Scientist: The target is an Acidobacteriota protein containing an antitoxin Xre/MbcA/ParS-like toxin-binding domain: MTSPAAVARLVPVIAHAVAVFGDEQKATHWLSTPLPLLDNRAPAELLVTDDGIELVERTLTRIEHNIPS

The starting binder is an antibody Fv, numbered sequentially along each chain: VH: EVQLLESGGGLVQPGGSLRLSCAASGIDDIDDYSMYWVRQAPGKGLEWIGSIQGILFVTTYYADSAKGRFTISRDNSKNTLYLQMNSLRAEDTAVYYCARNHGSSPDAMGLWGQGTLVTVSS VL: DIQMTQSPSSLSASVGDRVTITCQASESISSNSLAWYQQKPGKAPKLLIYRASTLESGVPSRFSGSGSGTDFTLTISSLQPEDFATYYCQQRYSPPGPHWTFGGGTKVEIK

Co-folded model of the target and the binder:
């Protein structure tokens, strides 16, 4: 079970994913799906390091700005 | 200083079971890390056995040699990682190490225990 | 299914020598997943380099890593007595599921 401090640190990245994908199920699926642009890691795997959290946030920001309307 | 210490190794007969423990000390929470089991047969190289990955969607992964026989778990209240080994065979004889991911890389094993020896023979 | 082939399996060198160890993957891999470890007899492995070329804290600057794709190199620019050990490369292979694969090791011995 993830520590309460770790959960609180991750709330911003989870909220960002939900905002980008529009619902919790799509955000959860994305976080758990290996992605080629992340060296075939699921974003959730990267969240064990501060650098990994930053990379996931940057990735979400890139998706947000590059999603076709 | 965070340290990992394996225990629970010993002599076991083929077909037997054994549970290894990996206790973290020095004030760290293993729940915040990916953790690994790696073994080394006498005179041989390193072999990844399995891992417990991620914080939010914690998933266990196993090498083909371990699937169906070994189970990784952790107990947050004891800051301890476990390897349950069932249906042991002679080829499982090895020193078993636990490891934790590096603070800047989820895939690199930055902190290692000193290992515990498992001998499977009659 | 990715195999990691280390070369040579062993070598003899003198203090002060430049030592080069190679690791070749059977398919192209991400440099971000490539690490190098040092192991002395009776001891646990120790991380030297991660992300192919990033030196771990406390590791002497005579160690360096390079490479990409299928070919990766660990170099010791001027071998010291404490560097006689076995060295392993390691990568994370993802499809069809994540597997961590170590090379066979390179034993560096005193000449």
């Amino acid at each position: 079970m993830t520590s309460p401090a770790a959960v609180a640190r991750l709330v911003p990245v989870i909220a960002h994913a939900v905002a980008v994908f529009g619902d919790e199920q799509k955000a959860t699926h994305w976080l758990s799906t290996p992605l080629p642009l992340l060296d075939n890691r699921a974003p959730a795997e990267l969240l064990v390091t501060d650098d990994g959290i930053e990379l996931v946030e940057r990735t979400l920001t890139r998706i947000e700005h590059n999603i076709p309307s | 200083e965070v340290q990992l210490l394996e225990s629970g190794g010993g002599l076991v007969q083929p077909g037997g079971s054994l549970r290894l423990s990996c206790a973290a000390s020095g004030i760290d929470d293993i729940d915040d890390y990916s953790m690994y089991w790696v073994r080394q047969a006498p005179g041989k190289g390193l072999e990844w056995i399995g891992s417990i990955q991620g914080i939010l969607f914690v998933t266990t992964y196993y090498a083909d040699s371990a699937k169906g026989r070994f189970t990784i778990s952790r107990d947050n209240s004891k800051n301890t990682l476990y390897l349950q080994m069932n249906s042991l065979r002679a080829e499982d004889t090895a020193v078993y190490y636990c490891a934790r991911n590096h603070g800047s890389s989820p895939d690199a094993m930055g902190l290692w225990g000193q290992g515990t020896l498992v001998t499977v023979s009659s | 299914d990715i195999q990691m082939t280390q070369s040579p399996s062993s070598l003899s060198a003198s203090v002060g020598d430049r030592v080069t160890i190679t690791c070749q993957a059977s398919e192209s891999i991400s440099s971000n997943s490539l690490a190098w470890y040092q192991q002395k007899p009776g001891k646990a492995p120790k991380l030297l380099i991660y992300r192919a070329s990033t030196l771990e804290s406390g590791v002497p600057s005579r160690f360096s890593g390079s490479g990409s794709g299928t070919d990766f190199t660990l170099t010791i620019s001027s071998l010291q007595p404490e560097d006689f050990a076995t060295y392993y490369c390691q990568q994370r292979y993802s499809p069809p599921g994540p597997h961590w694969t170590f090379g066979g090791g390179t034993k560096v011995e005193i000449k």

Where do they meet?

Colleague: VH CDR-H1 lies by the target's N-terminus, M1 to S3. In CDR-H2, VH I55, L56 and F57 cover a largely hydrophobic patch that includes target L10, I14, L31, A44, L47 and V48. VL and CDR-H3 meet a polar stretch, target D39, N40, R41 and E45. All the structures and binding effects here are computed, not measured, and may be mistaken.

Scientist: Each round is compared with the parent, the best design so far. After VL S30G, how well does it bind?

Colleague: Probably about as well as before, so the parent stays. In CDR-L1, VL S30 hydrogen-bonds to target D39. Glycine gives that up, and VL N32 loses its bond to D39 too. New contacts, from VH D31 to the target M1 backbone and VH N101 to target V48, may compensate.

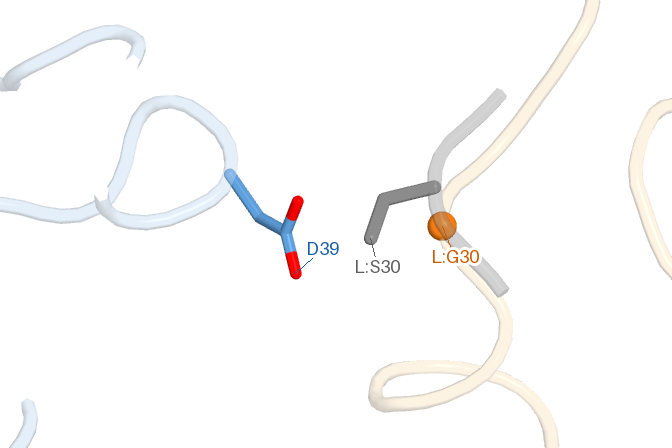
VL S30G beside target D39, with the old side chain gray, the new one orange and target residues blue. Throughout, dashed lines are the polar contacts of just the one model drawn; the text counts only contacts that most of the models share.

Scientist: True or false: VH L56S would cost some binding.

Colleague: True, by prediction, and the swap is dropped. VH L56 rests against target L10, I14 and L47. The variant cannot be placed reliably, but a small polar serine presumably covers those hydrocarbon side chains poorly.

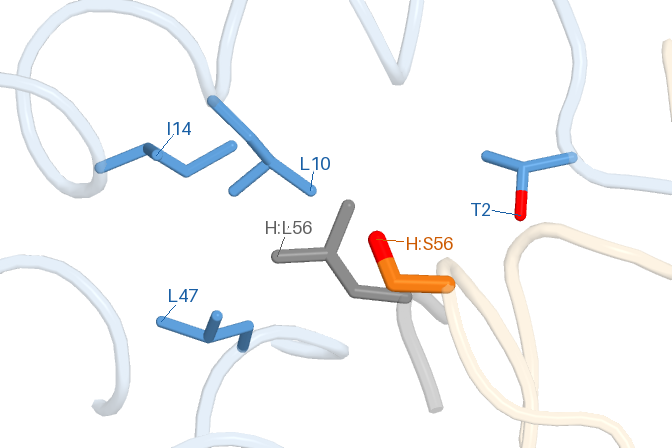
VH L56S laid onto the parent's pose, with target T2, L10, I14 and L47.

Scientist: Does VL N32Y reduce affinity?

Colleague: No, predicted affinity seems steady, and the parent stands. This CDR-L1 position trades a hydrogen bond to target D39 for ring contact with target R41. VL S94 gains a bond to the target backbone while VL R92 loses one, so it looks like an even exchange.

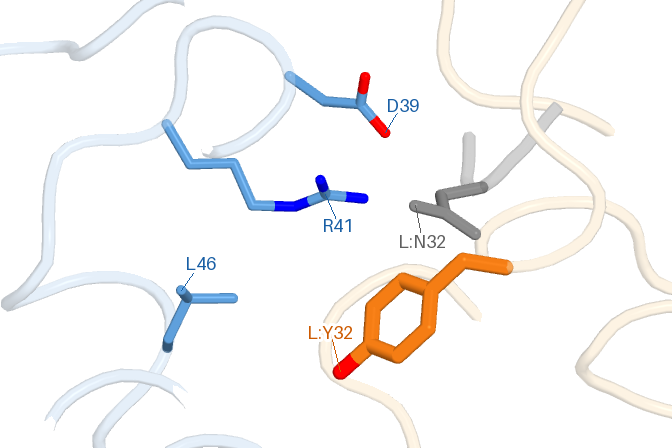
VL N32Y with target D39, R41 and L46.

Scientist: Is the interaction likely to be reinforced by VH I55S+P106Y?

Colleague: No, it is predicted to be undermined, so neither is kept. VH I55 nestles among target T2, L10, L47 and V48, and VH P106 in CDR-H3 leans on target R41. Serine may leave a hollow, or tyrosine may crowd the loop. No dependable structure emerges, and the two effects cannot be separated.

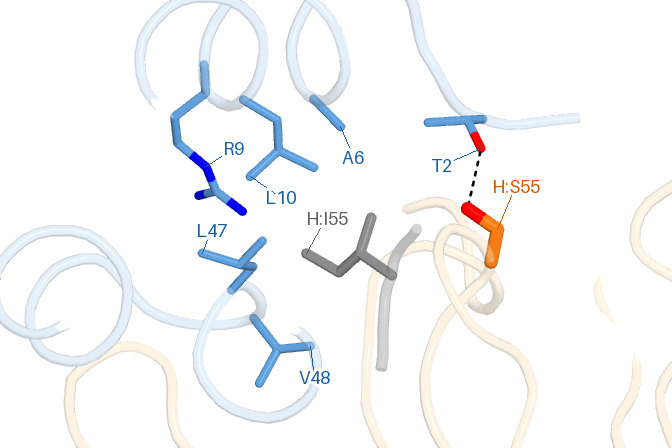
VH I55S with target T2, A6, R9, L10, L47 and V48.

Scientist: Would VH Y33R impair recognition?

Colleague: No, modelled recognition holds steady, and we keep the parent. The CDR-H1 tyrosine only grazes target V48. Arginine sits near target R9, a like charge, but VH D32 forms a salt bridge to R9 while releasing target S3. Those changes may cancel.

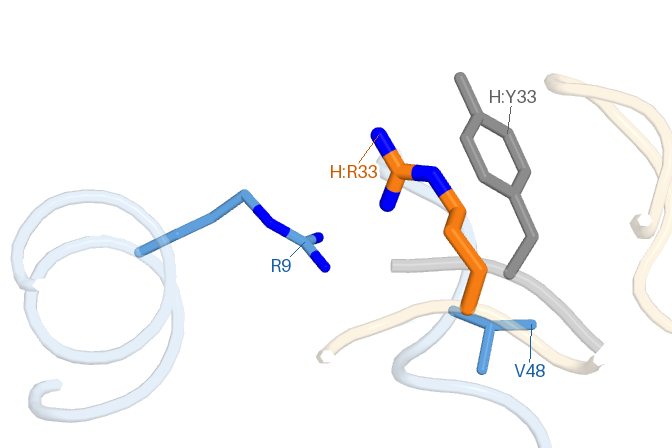
VH Y33R with target R9 and V48.

Scientist: Is VH D31H affinity-enhancing, affinity-reducing or neutral?

Colleague: Neutral, as predicted, so it isn't adopted. Aspartate lies against target M1 and T2. Histidine keeps the M1 contact and hydrogen-bonds to its backbone, but leaves T2. The negative charge appears dispensable here.

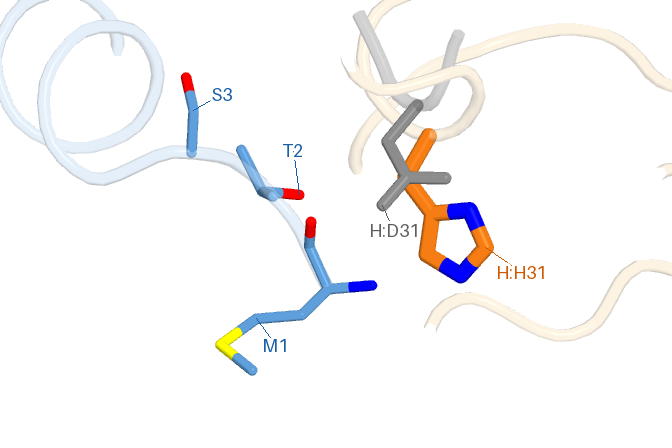
VH D31H with target M1, T2 and S3.

Scientist: How well does it bind after VH P106Q+VL S33E?

Colleague: Probably less well, and both are discarded. VH P106 contacts target R41, while VL S33 in CDR-L1 has no lasting partner. The variant's placement is uncertain. Losing proline could loosen CDR-H3, or glutamate could repel target D39, but neither swap can be singled out.

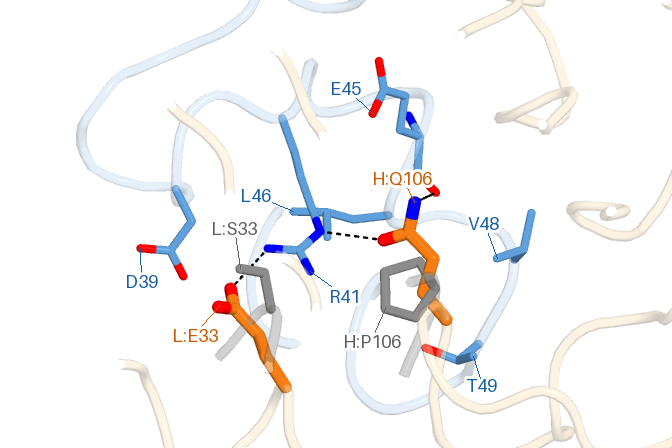
VH P106Q+VL S33E with target D39, R41, E45, L46, V48 and T49.

Scientist: True or false: VH S34H would cost some binding.

Colleague: False; it gains a great deal of predicted binding and becomes the parent. The CDR-H1 serine scarcely reaches target V48. Histidine presses against target E45 and V48 and hydrogen-bonds to the E45 backbone. Its ring probably fills spare room while placing a donor by a carbonyl. CDR-H2 adjusts too: VH F57 gains target S32, while VH I55 eases off target T2 and VH L56 off target L10.

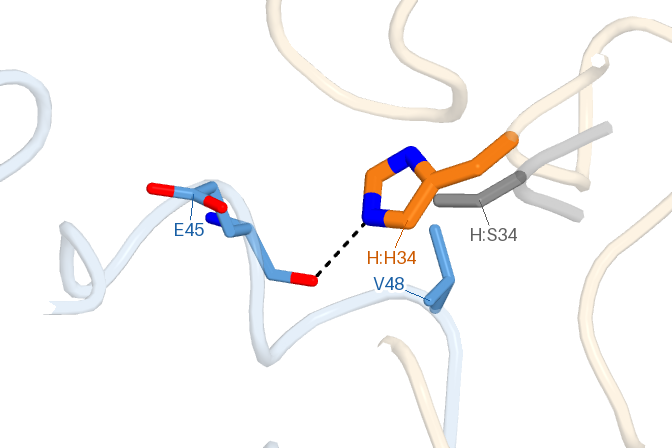
VH S34H with target E45 and V48.

Scientist: Does VH D32S reduce affinity?

Colleague: No, computed affinity seems unchanged, so the VH S34H parent remains. Aspartate hydrogen-bonds to target S3, whereas serine merely brushes target V48. That bond may be worth little, as is common where water competes.

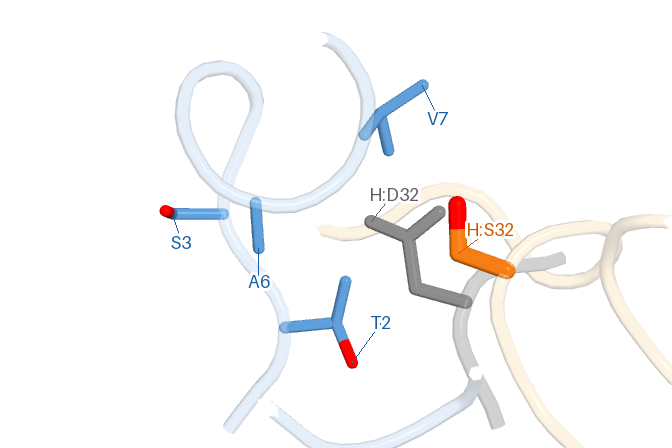
VH D32S with target T2, S3, A6 and V7.

Scientist: Is VL R92G likely to reinforce the interaction?

Colleague: No, it is predicted to undermine it severely, and is rejected. From CDR-L3, VL R92 forms a salt bridge with target E45, hydrogen-bonds to the target N40 backbone and lies along target R41. Glycine offers no side chain for any of that, which plausibly explains why no convincing complex is found.

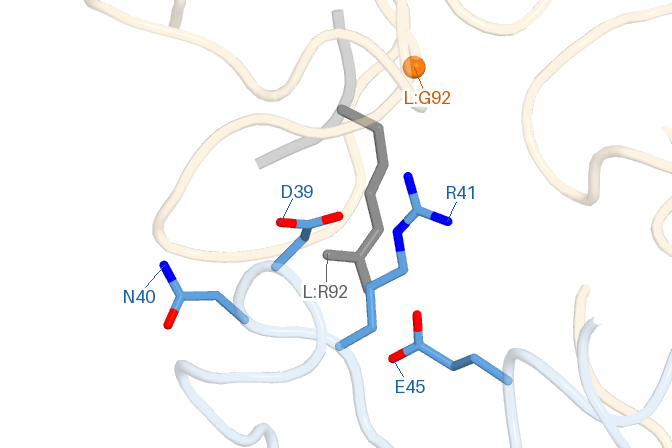
VL R92G with target D39, N40, R41 and E45.

Scientist: Would VH D29S+S104K impair recognition?

Colleague: No, predicted recognition improves, and both enter the parent. In CDR-H1, VH D29 only skims target S3, whereas serine hydrogen-bonds to the target M1 backbone. In CDR-H3, lysine remains as marginal to target T49 as serine is. The new bond may help, as might added positive charge near acidic target residues, but the credit belongs to the pair.

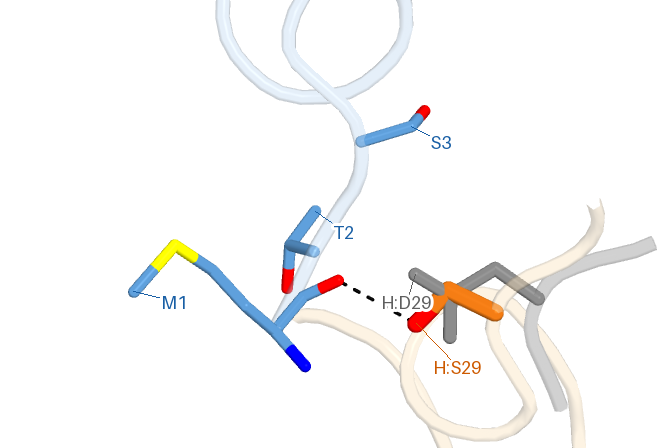
VH D29S with target M1, T2 and S3.

Scientist: How would you classify VH K104R?

Colleague: Neutral in the prediction, so lysine stays. Arginine keeps the charge and the glancing contact with target T49, and just reaches target D51 without forming a salt bridge. VH L56 loses target I14, with no evident net cost.

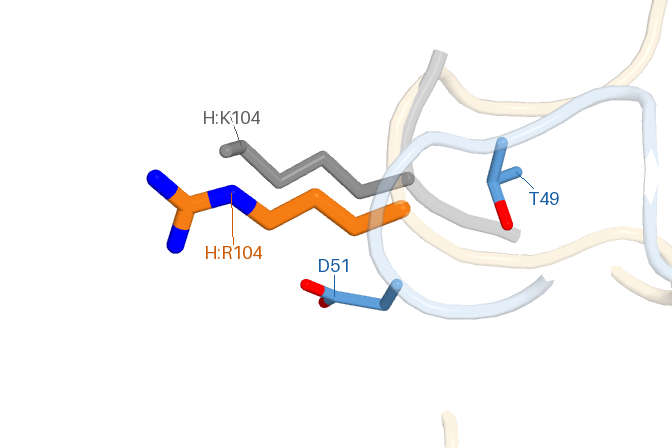
VH K104R with target T49 and D51.

Scientist: After VH N101Y, how well does it bind?

Colleague: Probably far less well, so the parent is retained. This CDR-H3 asparagine lightly touches target V48 and T49. Tyrosine lies against V48 and bonds to its backbone, but VH L56 shifts from target L31 and L47 to L10, and VL S30 loosens against target D39. The local gain may disturb the wider fit.

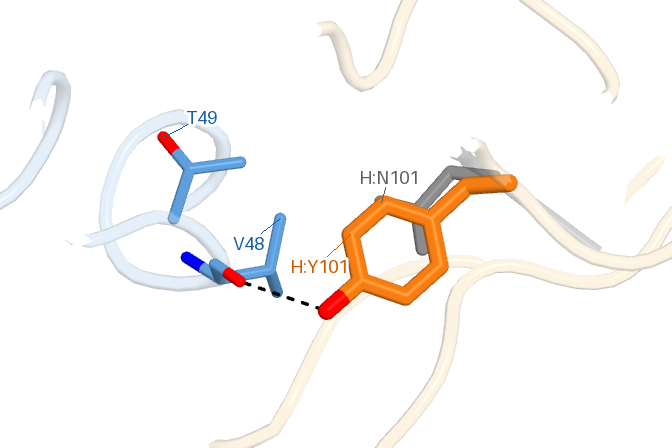
VH N101Y with target V48 and T49.

Scientist: True or false: VH H34L+I55G would cost some binding.

Colleague: True, the predicted loss is large, and neither goes forward. Leucine cannot make histidine's bond to the target E45 backbone and hardly meets target V48. Glycine abandons target L10, L47 and V48. VH D31 and D32 also lose bonds to the target's N-terminus, and new contacts from VH Q53 and N101 apparently fall short. Either swap, or both, could be responsible.

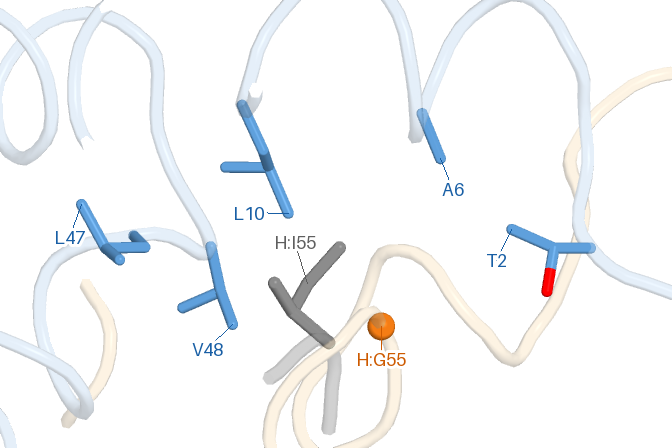
VH I55G with target T2, A6, L10, L47 and V48.

Scientist: Does VH N101S reduce affinity?

Colleague: Yes, predicted affinity drops sharply, so asparagine stays. Serine loses the faint contacts with target V48 and T49, though VH P106 picks them up. As with tyrosine, VH L56 leaves target L31 and L47. Since larger and smaller residues both do this, I infer that asparagine helps seat the loops; its own contacts don't explain the loss.

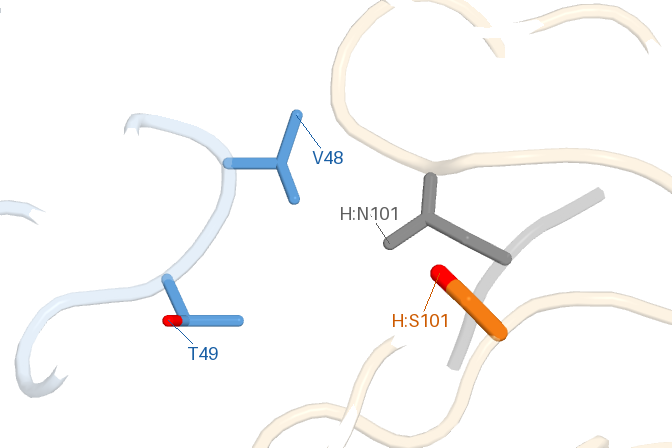
VH N101S with target V48 and T49.

Scientist: Is the interaction likely to be reinforced by VL S30A?

Colleague: No, it is expected to weaken, and serine is kept. Alanine still touches target D39 but cannot hydrogen-bond to it. VL N32 gains a bond to target R41, while VL R92 slips off that residue. Glycine also lacks the hydroxyl and is neutral in an earlier parent, so the missing bond alone doesn't account for this.

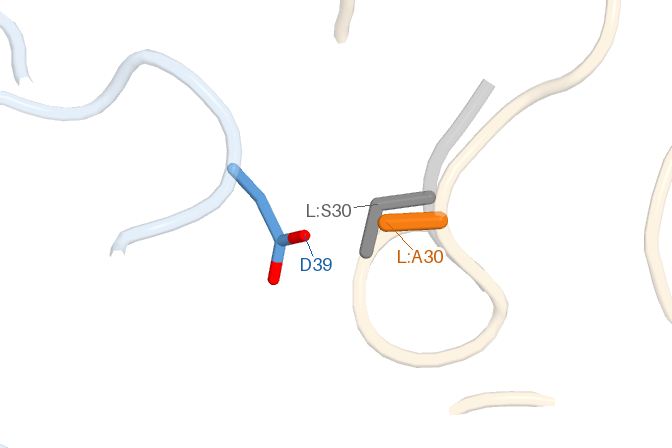
VL S30A with target D39.

Scientist: Would VL S33L impair recognition?

Colleague: No, modelled recognition improves, making this the new parent. Serine barely reaches target R41, while leucine lies against both D39 and R41. Charged residues have hydrocarbon stems, and covering them probably helps. VH P106 also gains target L46, and VH S29 target S3. That seems to outweigh VL R92 losing its bond to target N40 and VH D107 nearing the like-charged target E45.

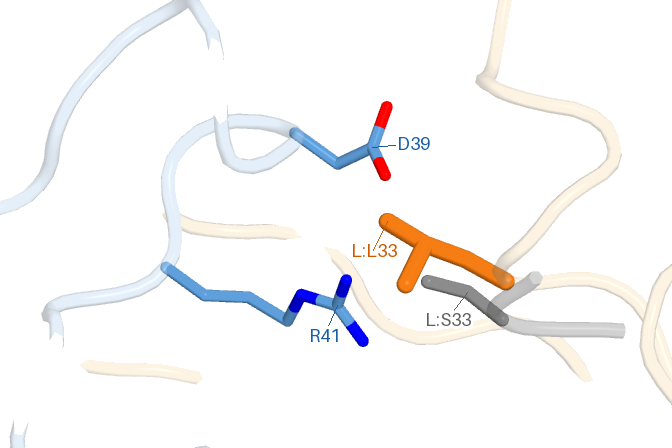
VL S33L with target D39 and R41.

Scientist: Is VH D28S enhancing, reducing or neutral?

Colleague: Predicted to be neutral, leaving the parent unchanged. Both residues only graze target S3 from the edge of CDR-H1, so there is probably little to gain or lose.

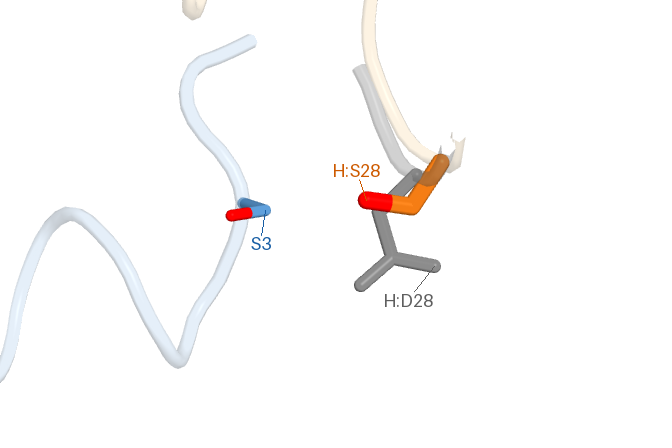
VH D28S with target S3.

Scientist: Which design is best overall?

Colleague: The one carrying VH D29S+S34H+S104K and VL S33L. It is predicted to bind far better than the start, with a confidently modelled interface: VH: EVQLLESGGGLVQPGGSLRLSCAASGIDSIDDYHMYWVRQAPGKGLEWIGSIQGILFVTTYYADSAKGRFTISRDNSKNTLYLQMNSLRAEDTAVYYCARNHGKSPDAMGLWGQGTLVTVSS VL: DIQMTQSPSSLSASVGDRVTITCQASESISSNLLAWYQQKPGKAPKLLIYRASTLESGVPSRFSGSGSGTDFTLTISSLQPEDFATYYCQQRYSPPGPHWTFGGGTKVEIK

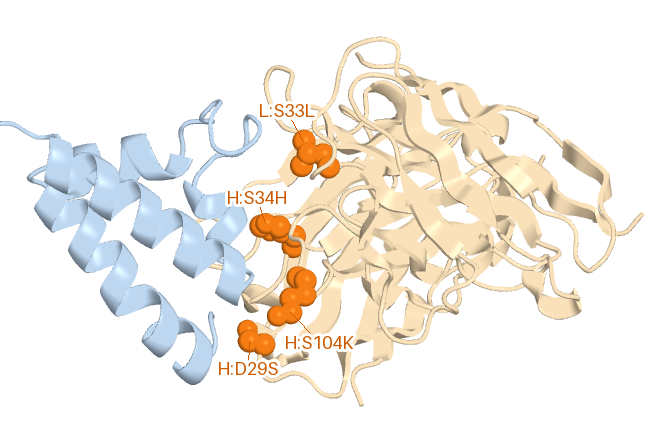
The final complex, target pale blue and binder pale orange, with side chains that differ from the start as orange spheres.

Scientist: So what does this target want from a binder?

Colleague: The predictions favor large hydrophobic side chains over the patch around target L31 and L47: VH L56, alongside I55 and F57, though VH I55 is only changed in pairs and F57 never. They favor histidine at VH 34, offering a ring to target V48 and a hydrogen bond to the E45 backbone, and asparagine at VH 101.

On the polar side, they favor VL R92 paired with target E45, leucine at VL 33 across target D39 and R41, and, less firmly, serine at VL 30. VH D107 supplies an untested salt bridge to target R41. VH S29 and K104 are favored together, while VH 28, 31, 32 and 33 and VL 32 each tolerate the swap tried.

They argue against putting a small polar residue at VH 56, stripping the side chain from VL 92 or resizing VH 101. Both paired swaps that remove VH P106 also fare worse. Finally, an extra hydrogen bond is no predicted bargain when it comes with a disturbed hydrophobic fit.